Mutating a minibinder against CbiX

The starting design was a helical minibinder of 94 residues, modelled with its first two helices lying against the cobalamin (vitamin B12) biosynthesis protein CbiX from Bacillota. All structures and all changes in binding described here were predicted by computation, and none was checked by experiment.

Target sequence: MDRGIIILGHGSKAPEALETLKKIAEMVRVSLGDGIVEIASLQFNKPDLPEAIQTVIAKGARKVIIIPLFLYNGIHMQEDIPAVIAEQKDKNPGVEIVLAKNLGADDRIVGVLLDRIKEVS

Starting binder sequence: SNFNVDEMSPEEVLEYWLMYEGVADIEFMIEFGDKSEEGEKEKKAIKELLKLLVKVNPELLEVFVEEVEEVENPEAKKELEEFKKELEEVIANQ

Predicted complex (target, then binder):
């Protein structure tokens, strides 16, 4: 399998936030059968998105899938991330780079929270 | 006070992650986001989600406070400090 997954967060100065993102990425990697999974952050933390893309390519990925774990995907983020992707495509012909839909306030996330509220109500 | 992701359930990891990213989303929306009525509705929806998180796990208020302390944009910091009062009320009313 030549797929590389990048779990993309906003970034935070708090080390605990980075550890949480790393843990989510670890759970994804295990669930996918120990494939290529890396994290990336838009600010404050390393690796940034260009670094993460290069890492998964160096590990053999020819299809890079970027999954933004954002609740809100604002206009600036929609422009900045696509610009990075365009630059990386130019530098790496033959590699497919795909931006997945951001996580958002998915019904499954809300459903889990509502179930937890019912348990303590 | 002893934060260790390896001792947390998957649900707890998700709750912490949602607080971290929720604060980041609100900060981003204040700094760079759409100031229209629709943009304000989206920001309010995220705030309502954070209220649910604190109701589920009151320890997340500490995460919120710590993240807000690191916010550099003054407008965002002011709005998030005002929102903190709403989170405190959620806990106080339990």
């Amino acid at each position: 399998m030549d797929r590389g997954i990048i779990i993309l967060g906003h970034g935070s100065k708090a080390p605990e936030a980075l550890e949480t993102l790393k843990k989510i990425a670890e759970m994804v990697r295990v669930s996918l059968g120990d494939g290529i999974v890396e994290i990336a952050s838009l600010q404050f933390n390393k690796p940034d998105l260009p670094e993460a893309i290069q890492t998964v390519i160096a590990k053999g990925a020819r299809k890079v899938i970027i999954i933004p774990l954002f609740l809100y995907n604002g206009i600036h983020m929609q422009e900045d991330i696509p610009a990075v992707i365009a630059e990386q495509k130019d530098k790496n012909p033959g590699v497919e780079i795909v931006l997945a839909k951001n996580l958002g306030a998915d019904d499954r996330i809300v459903g889990v929270l509502l179930d937890r509220i019912k348990e303590v109500s | 006070s002893n934060f260790n992701v390896d001792e947390m359930s998957p649900e707890e990891v998700l709750e912490y992650w949602l607080m971290y990213e929720g604060v980041a989303d609100i900060e981003f929306m204040i700094e760079f986001g759409d100031k229209s009525e629709e943009g304000e509705k989206e920001k309010k929806a995220i705030k309502e989600l954070l209220k649910l998180l604190v109701k589920v796990n009151p320890e997340l208020l500490e995460v919120f406070v710590e993240e807000v302390e690191e916010v550099e944009n003054p407008e965002a910091k002011k709005e998030l400090e005002e929102f903190k009062k709403e989170l405190e009320e959620v806990i106080a009313n339990q």

The binder's first helix ran from the target helix bearing Thr20, Lys23 and Ile24 across to the target loops bearing His10, Leu71 and Tyr72. Along the way it presented Trp17 and Leu18 to hydrophobic side chains, and Glu21 and Asp25 to the loop backbones. The second helix reached from target Tyr72 to Leu113 and Ile117, while the binder's N-terminal loop lay beside target Glu16 to Lys23. This design was the initial running best, and each variant was built on the running best of the moment.

The first variant was V5F+E11L. Binder Val5, in the N-terminal loop, had rested against target Glu19, Thr20 and Lys23, while Glu11, in the first helix, only grazed target Arg116. If I had to sum up the prediction for this pair, it would be much worse. The complex could not be modelled reliably, so there were no new contacts to inspect. A phenyl ring may have been too large for the valine's place, or the lost negative charge may have mattered.

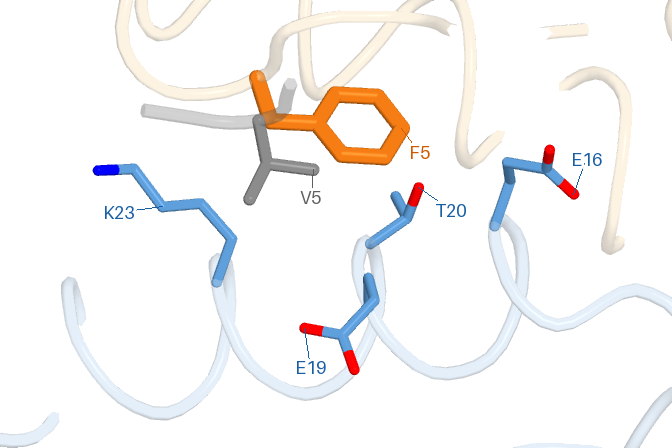
V5F is shown with target Glu16, Glu19, Thr20 and Lys23, with the old side chain in gray, the new one in orange and the target's residues in blue. Each close-up shows one of several predicted models, with close polar atoms joined by dashes; a bond that most other predictions lack is treated as absent in the text.

In D6I+L49N, binder Asp6 had formed a salt bridge from the N-terminal loop to target Lys23, and Leu49, in the second helix, had lain against target Leu71 and Leu113. By the prediction, this binder should bind far less avidly than the running best. Again no trustworthy arrangement emerged. One mutation removed a charge partner and the other put a polar amide against leucines, so either could have been responsible.

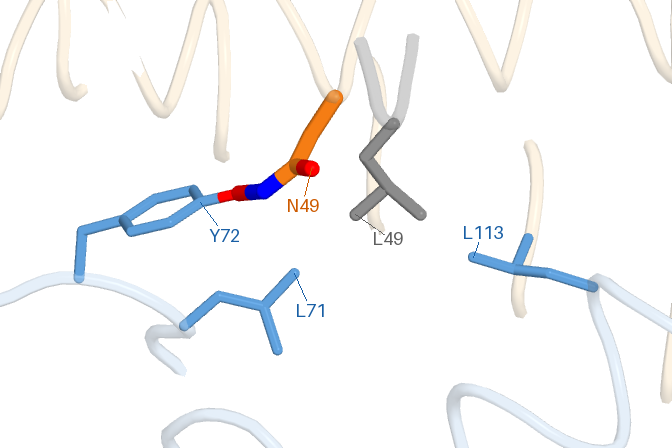
L49N is shown with target Leu71, Tyr72 and Leu113.

Next came W17Y+K55M. Binder Trp17 had nestled among target Thr20, Ile24, Leu69 and Leu103, whereas Lys55, in the second helix, had no persistent contact with the target. With these mutations the binder was predicted to grip much better, and it became the running best. Tyr17 kept the contacts with target Thr20, Ile24 and Leu69, traded Leu103 for Leu21, and hydrogen-bonded to the backbone of Leu69. Farther along, binder Phe28 gained target His10 and binder Phe32 gained target Ile75. Met55 still had no lasting partner. A smaller ring with a well-placed hydroxyl is an attractive explanation, although neither mutation was tested alone.

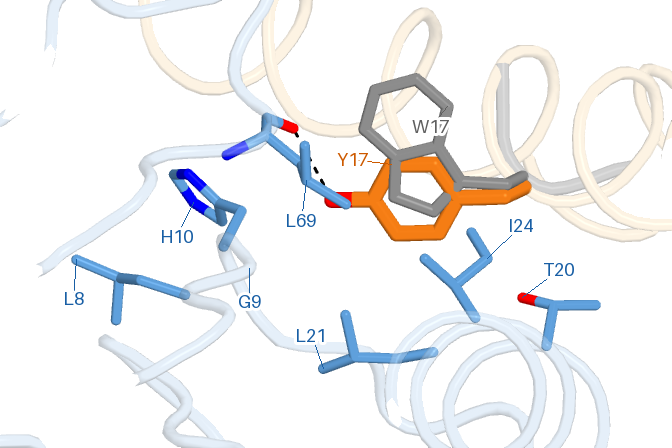
W17Y is shown with target Leu8, Gly9, His10, Thr20, Leu21, Ile24 and Leu69.

A24L+I46M changed both interface helices. Binder Ala24 had sat against target His10, and binder Ile46 against target Leu71 and Ala105. The pair appeared, in the calculation, to impair binding severely, and it yielded no dependable model of the complex. I suspect there was too little room for leucine beside the histidine, but exchanging a branched isoleucine for a flexible methionine could also have contributed.

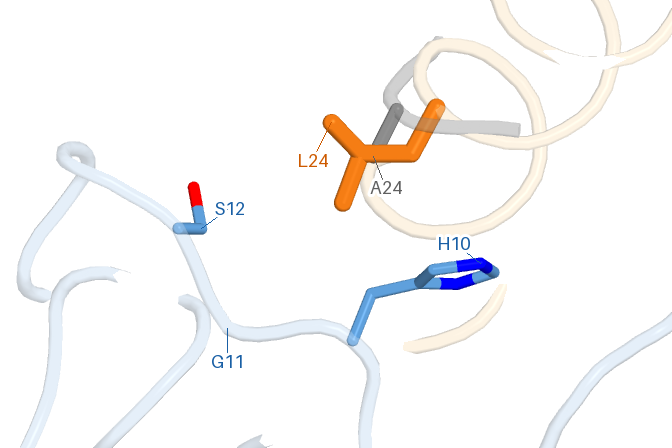
A24L is shown with target His10, Gly11 and Ser12.

Y20F removed just a hydroxyl from binder Tyr20, which had leaned from the first helix onto target Glu16 and Ala17. Carrying it, the binder was predicted to be weaker than the running best. Phe20 touched the same residues, but more distant contacts disappeared, including binder Phe32 with target Ile75 and the hydrogen bond from binder Asp34 to target Tyr72. The hydroxyl may suit this partly polar surface, though the local contacts did not explain the loss.

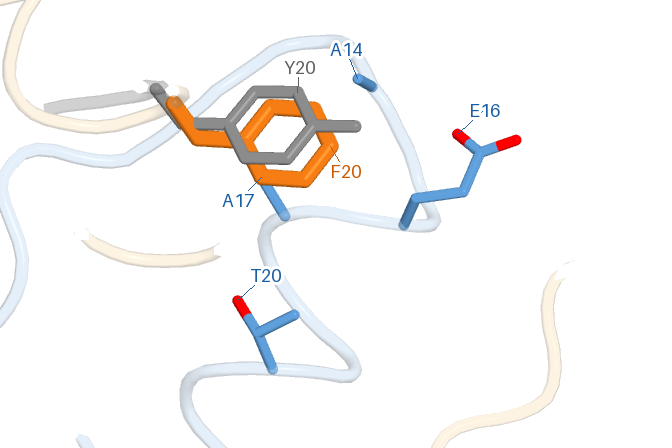
Y20F is shown with target Ala14, Glu16, Ala17 and Thr20.

F28R replaced a ring, late in the first helix, that had been surrounded by target His10, Tyr72, Ile75 and His76. In a word, the computed result was worse. Arg28 retained the histidines but lost Tyr72 and Ile75, and binder Glu21 and Glu42 lost their hydrogen bonds to the target backbone. A flexible, charged side chain probably filled this aromatic and hydrophobic site less well than phenylalanine had.

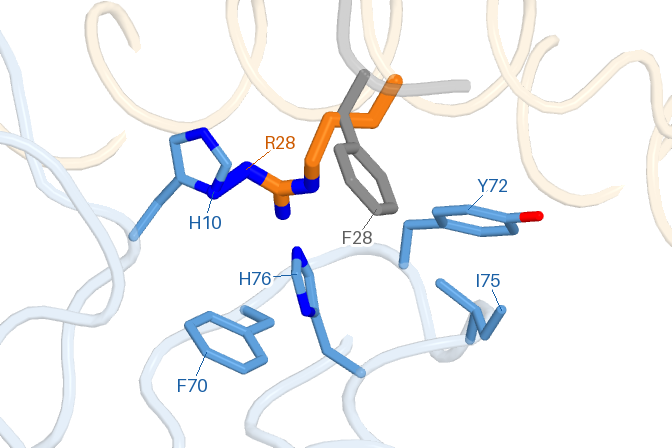
F28R is shown with target His10, Phe70, Tyr72, Ile75 and His76.

E21L concerned the middle of that helix, where binder Glu21 had hydrogen-bonded to the backbone of target His10 and touched His10 and Phe70. The resulting binder was expected to bind far less avidly than the running best. Leu21 found hydrophobic company in target Leu69, Phe70 and Leu71, but no longer engaged His10. The likely lesson was that added nonpolar contact could not replace a carboxylate that satisfied the target's backbone.

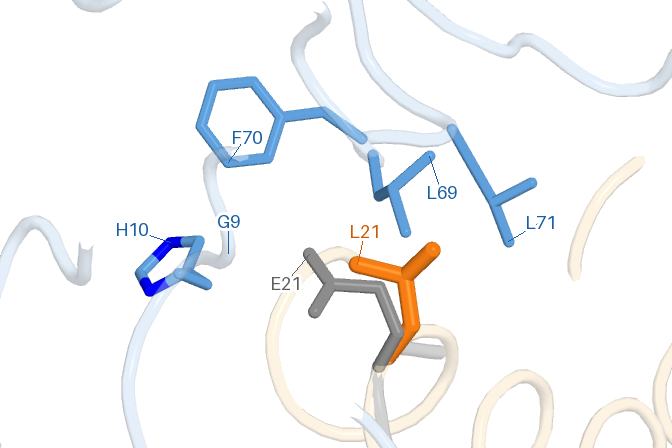
E21L is shown with target Gly9, His10, Leu69, Phe70 and Leu71.

In V13L+Y20F, binder Val13, early in the first helix, had fitted against target Thr20, Lys23 and Ile24, and Tyr20 against target Glu16 and Ala17. With this pair, the modelled grip was much worse. Phe20 kept its neighbours, but Leu13 lost target Ile24, and binder Phe3 and Val5 both came away from target Thr20. Y20F alone had cost less on the same background, so V13L probably added to the damage, perhaps because its longer side chain displaced the N-terminal loop.

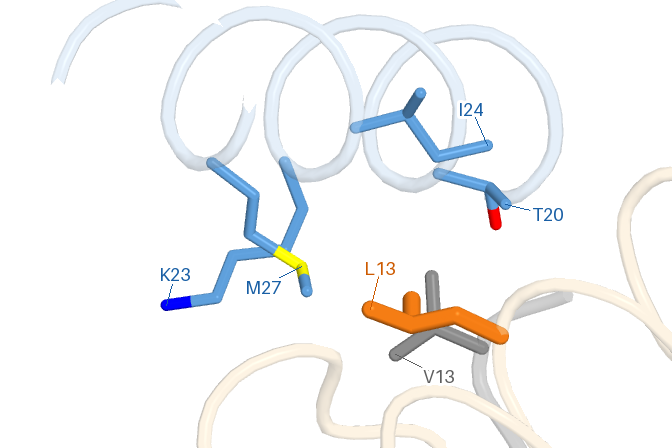
V13L is shown with target Thr20, Lys23, Ile24 and Met27.

L18Y enlarged binder Leu18, which in the running best had rested on target Ile109. It appeared to impair predicted binding greatly. Yet Tyr18 reached target Leu71 and Leu103 as well as Ile109, and the only loss elsewhere was the hydrogen bond from binder Glu42 to the backbone of target Asn73. Those contacts hardly accounted for so large a drop. Possibly a bulky side chain with a polar tip sat poorly among these aliphatic residues.

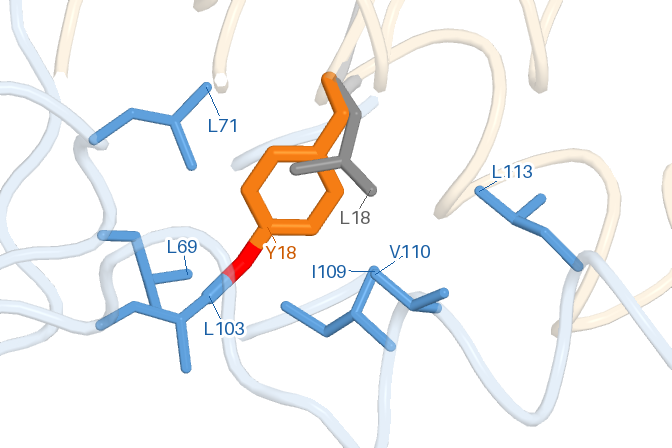
L18Y is shown with target Leu69, Leu71, Leu103, Ile109, Val110 and Leu113.

E15M changed a first-helix glutamate that had made no consistent contact with the target. Carrying it, the binder was predicted to be stronger than the running best, and it took over that role. Met15 settled against target Leu113. Elsewhere, binder Phe32 lost target Ile75, and binder Asp34 now bonded to target Tyr72 through its backbone. Methionine plausibly helped by covering a hydrophobic patch that the charged glutamate had left unused.

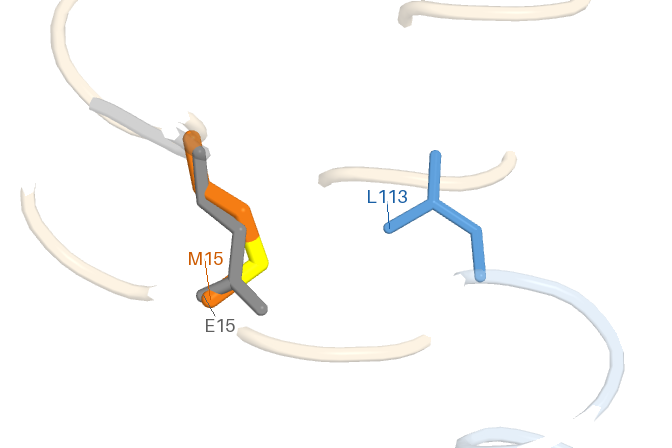
E15M is shown with target Leu113.

Y20L put an aliphatic side chain in place of binder Tyr20, the ring lying over target Glu16 and Ala17. My summary of this prediction would be much worse. No reliable placement of the binder was found. Since phenylalanine had brought a smaller penalty, albeit on an earlier background, the flat ring itself seemed to matter here.

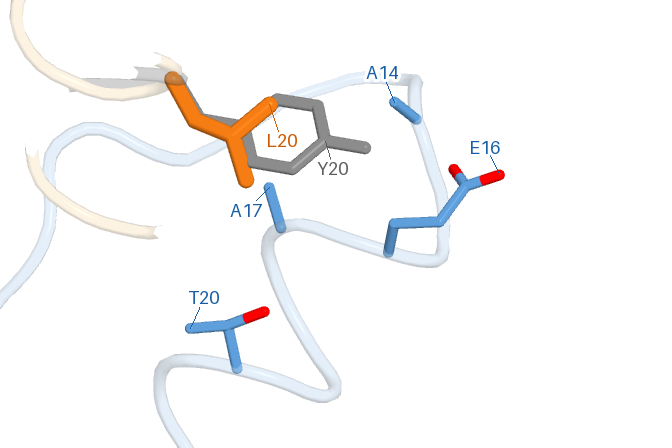
Y20L is shown with target Ala14, Glu16, Ala17 and Thr20.

E42Q neutralized binder Glu42, in the second helix, which had touched target Tyr72 and hydrogen-bonded to the backbone of Asn73. According to the model, this binder should bind more avidly than the running best, and the mutation was carried forward. Gln42 preserved both interactions and also lay against Asn73, while binder Asp34 regained its side-chain hydrogen bond to target Tyr72 and nestled against it. An amide can both donate and accept hydrogen bonds, and it may have been cheaper to bury against this loop than a carboxylate.

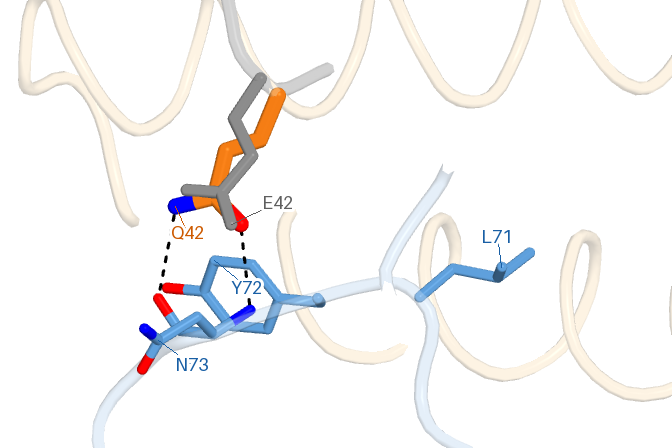
E42Q is shown with target Leu71, Tyr72 and Asn73.

L18K introduced a charge at binder Leu18, which by then was only brushing target Leu71, Leu103 and Ile109. With it, the binder was computed to grip much worse. Lys18 touched target Leu71 and Ile109 and formed a salt bridge with target Asp107, but binder Tyr17 lost its hydrogen bond to the backbone of target Leu69, and some second-helix contacts went too. As with tyrosine, a longer, polar-tipped residue seemed ill suited to this hydrophobic spot, even with a charge partner available.

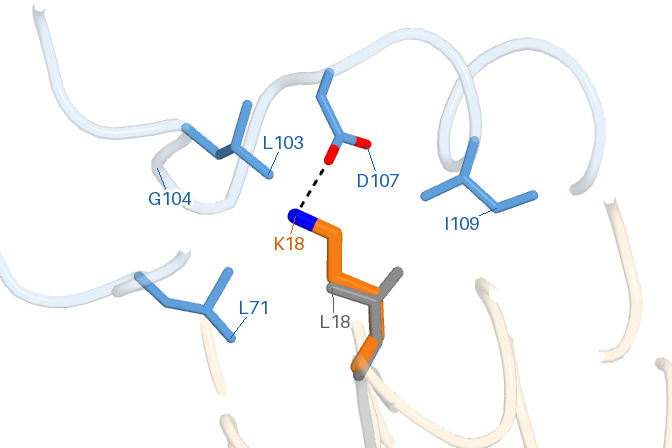
L18K is shown with target Leu71, Leu103, Gly104, Asp107 and Ile109.

In E11Q+L49N, binder Glu11 had by now made a salt bridge with target Arg116, and binder Leu49 had been seated on target Leu71 and Ala105. Together the mutations appeared to reduce predicted binding sharply. Gln11 merely skimmed Arg116, Asn49 made only glancing contact with target Ala105, Ile109 and Val110, and binder Val56 lost target Leu113. Both variants containing L49N had fared badly, consistent with a need for a hydrophobic residue there, but each carried another mutation that removed a negative charge.

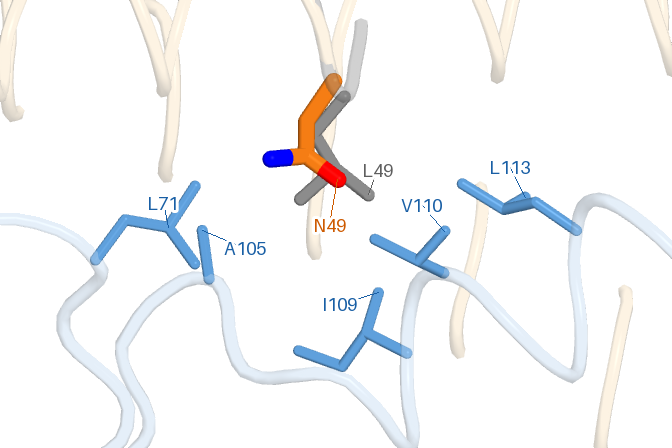
L49N is shown with target Leu71, Ala105, Ile109, Val110 and Leu113.

Y20R placed a positive charge where binder Tyr20 had covered target Glu16 and Ala17. Carrying it, the binder was expected to be far weaker than the running best. Arg20 touched only Ala17 and made no salt bridge with Glu16, while binder Tyr17 lost target Thr20. Like leucine, arginine presumably could not reproduce the broad, rigid face of the ring.

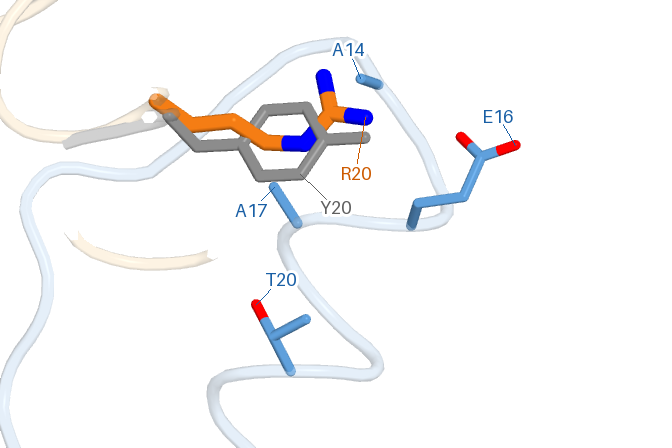
Y20R is shown with target Ala14, Glu16, Ala17 and Thr20.

D25N swapped a carboxylate for an amide at binder Asp25, which had lain against target Leu71 and Tyr72 and hydrogen-bonded to both their backbones. The computed verdict was much worse. Asn25 kept those hydrogen bonds but no longer sat snugly against Leu71. Binder Glu21 also lost target Phe70, binder Ala24 lost target His10, and the side-chain bond from binder Asp34 to target Tyr72 gave way to a backbone one. A charged acceptor probably held the loop's backbone NH groups more firmly than a neutral amide could.

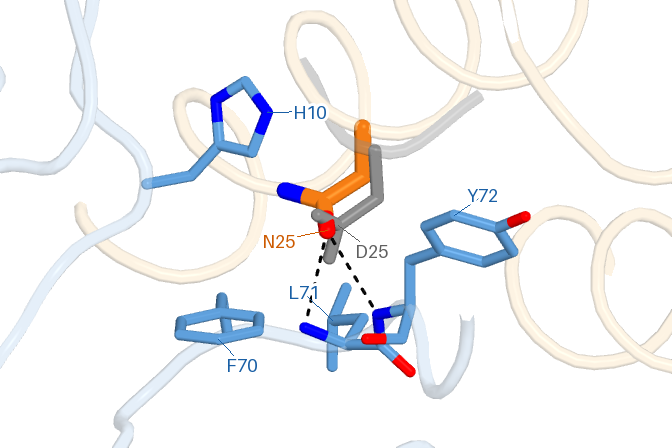
D25N is shown with target His10, Phe70, Leu71 and Tyr72.

The best design overall was therefore W17Y+K55M+E15M+E42Q. It was predicted to bind far better than the start, with a confidently modelled interface in which binder Met55 now touched target Ile117 and binder Phe32 again met target Ile75.

Final binder sequence: SNFNVDEMSPEEVLMYYLMYEGVADIEFMIEFGDKSEEGEKQKKAIKELLKLLVMVNPELLEVFVEEVEEVENPEAKKELEEFKKELEEVIANQ

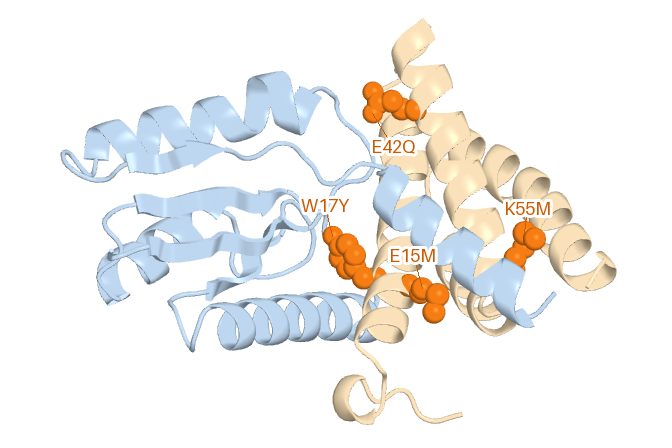
The whole final complex is shown with the target in pale blue, the binder in pale orange and the side chains that differ from the start as orange spheres.

For this target, the predictions favored a first helix that combined backbone hydrogen bonding with closely fitted hydrophobic groups. Binder Glu21 and Asp25 were best kept as carboxylates facing the target's His10 and Leu71 to Tyr72 backbones, whereas neutral glutamine was preferred at binder position 42 beside target Asn73. The models favored tyrosine at binder position 20, phenylalanine at 28, leucine at 18, and methionine at 15 to cover target Leu113. Tyrosine at 17, reaching the backbone of target Leu69, belonged to the largest predicted gain, though it shared that result with Met55.

The predictions argued against removing the rings at binder positions 20 and 28, neutralizing Glu21 or Asp25, and putting long, polar-tipped residues at 18, even when these added contacts. On the less certain evidence of paired mutations, they also favored keeping binder positions 5, 13 and 24 small, position 49 hydrophobic, and the acids at 6 and 11 that faced target Lys23 and Arg116.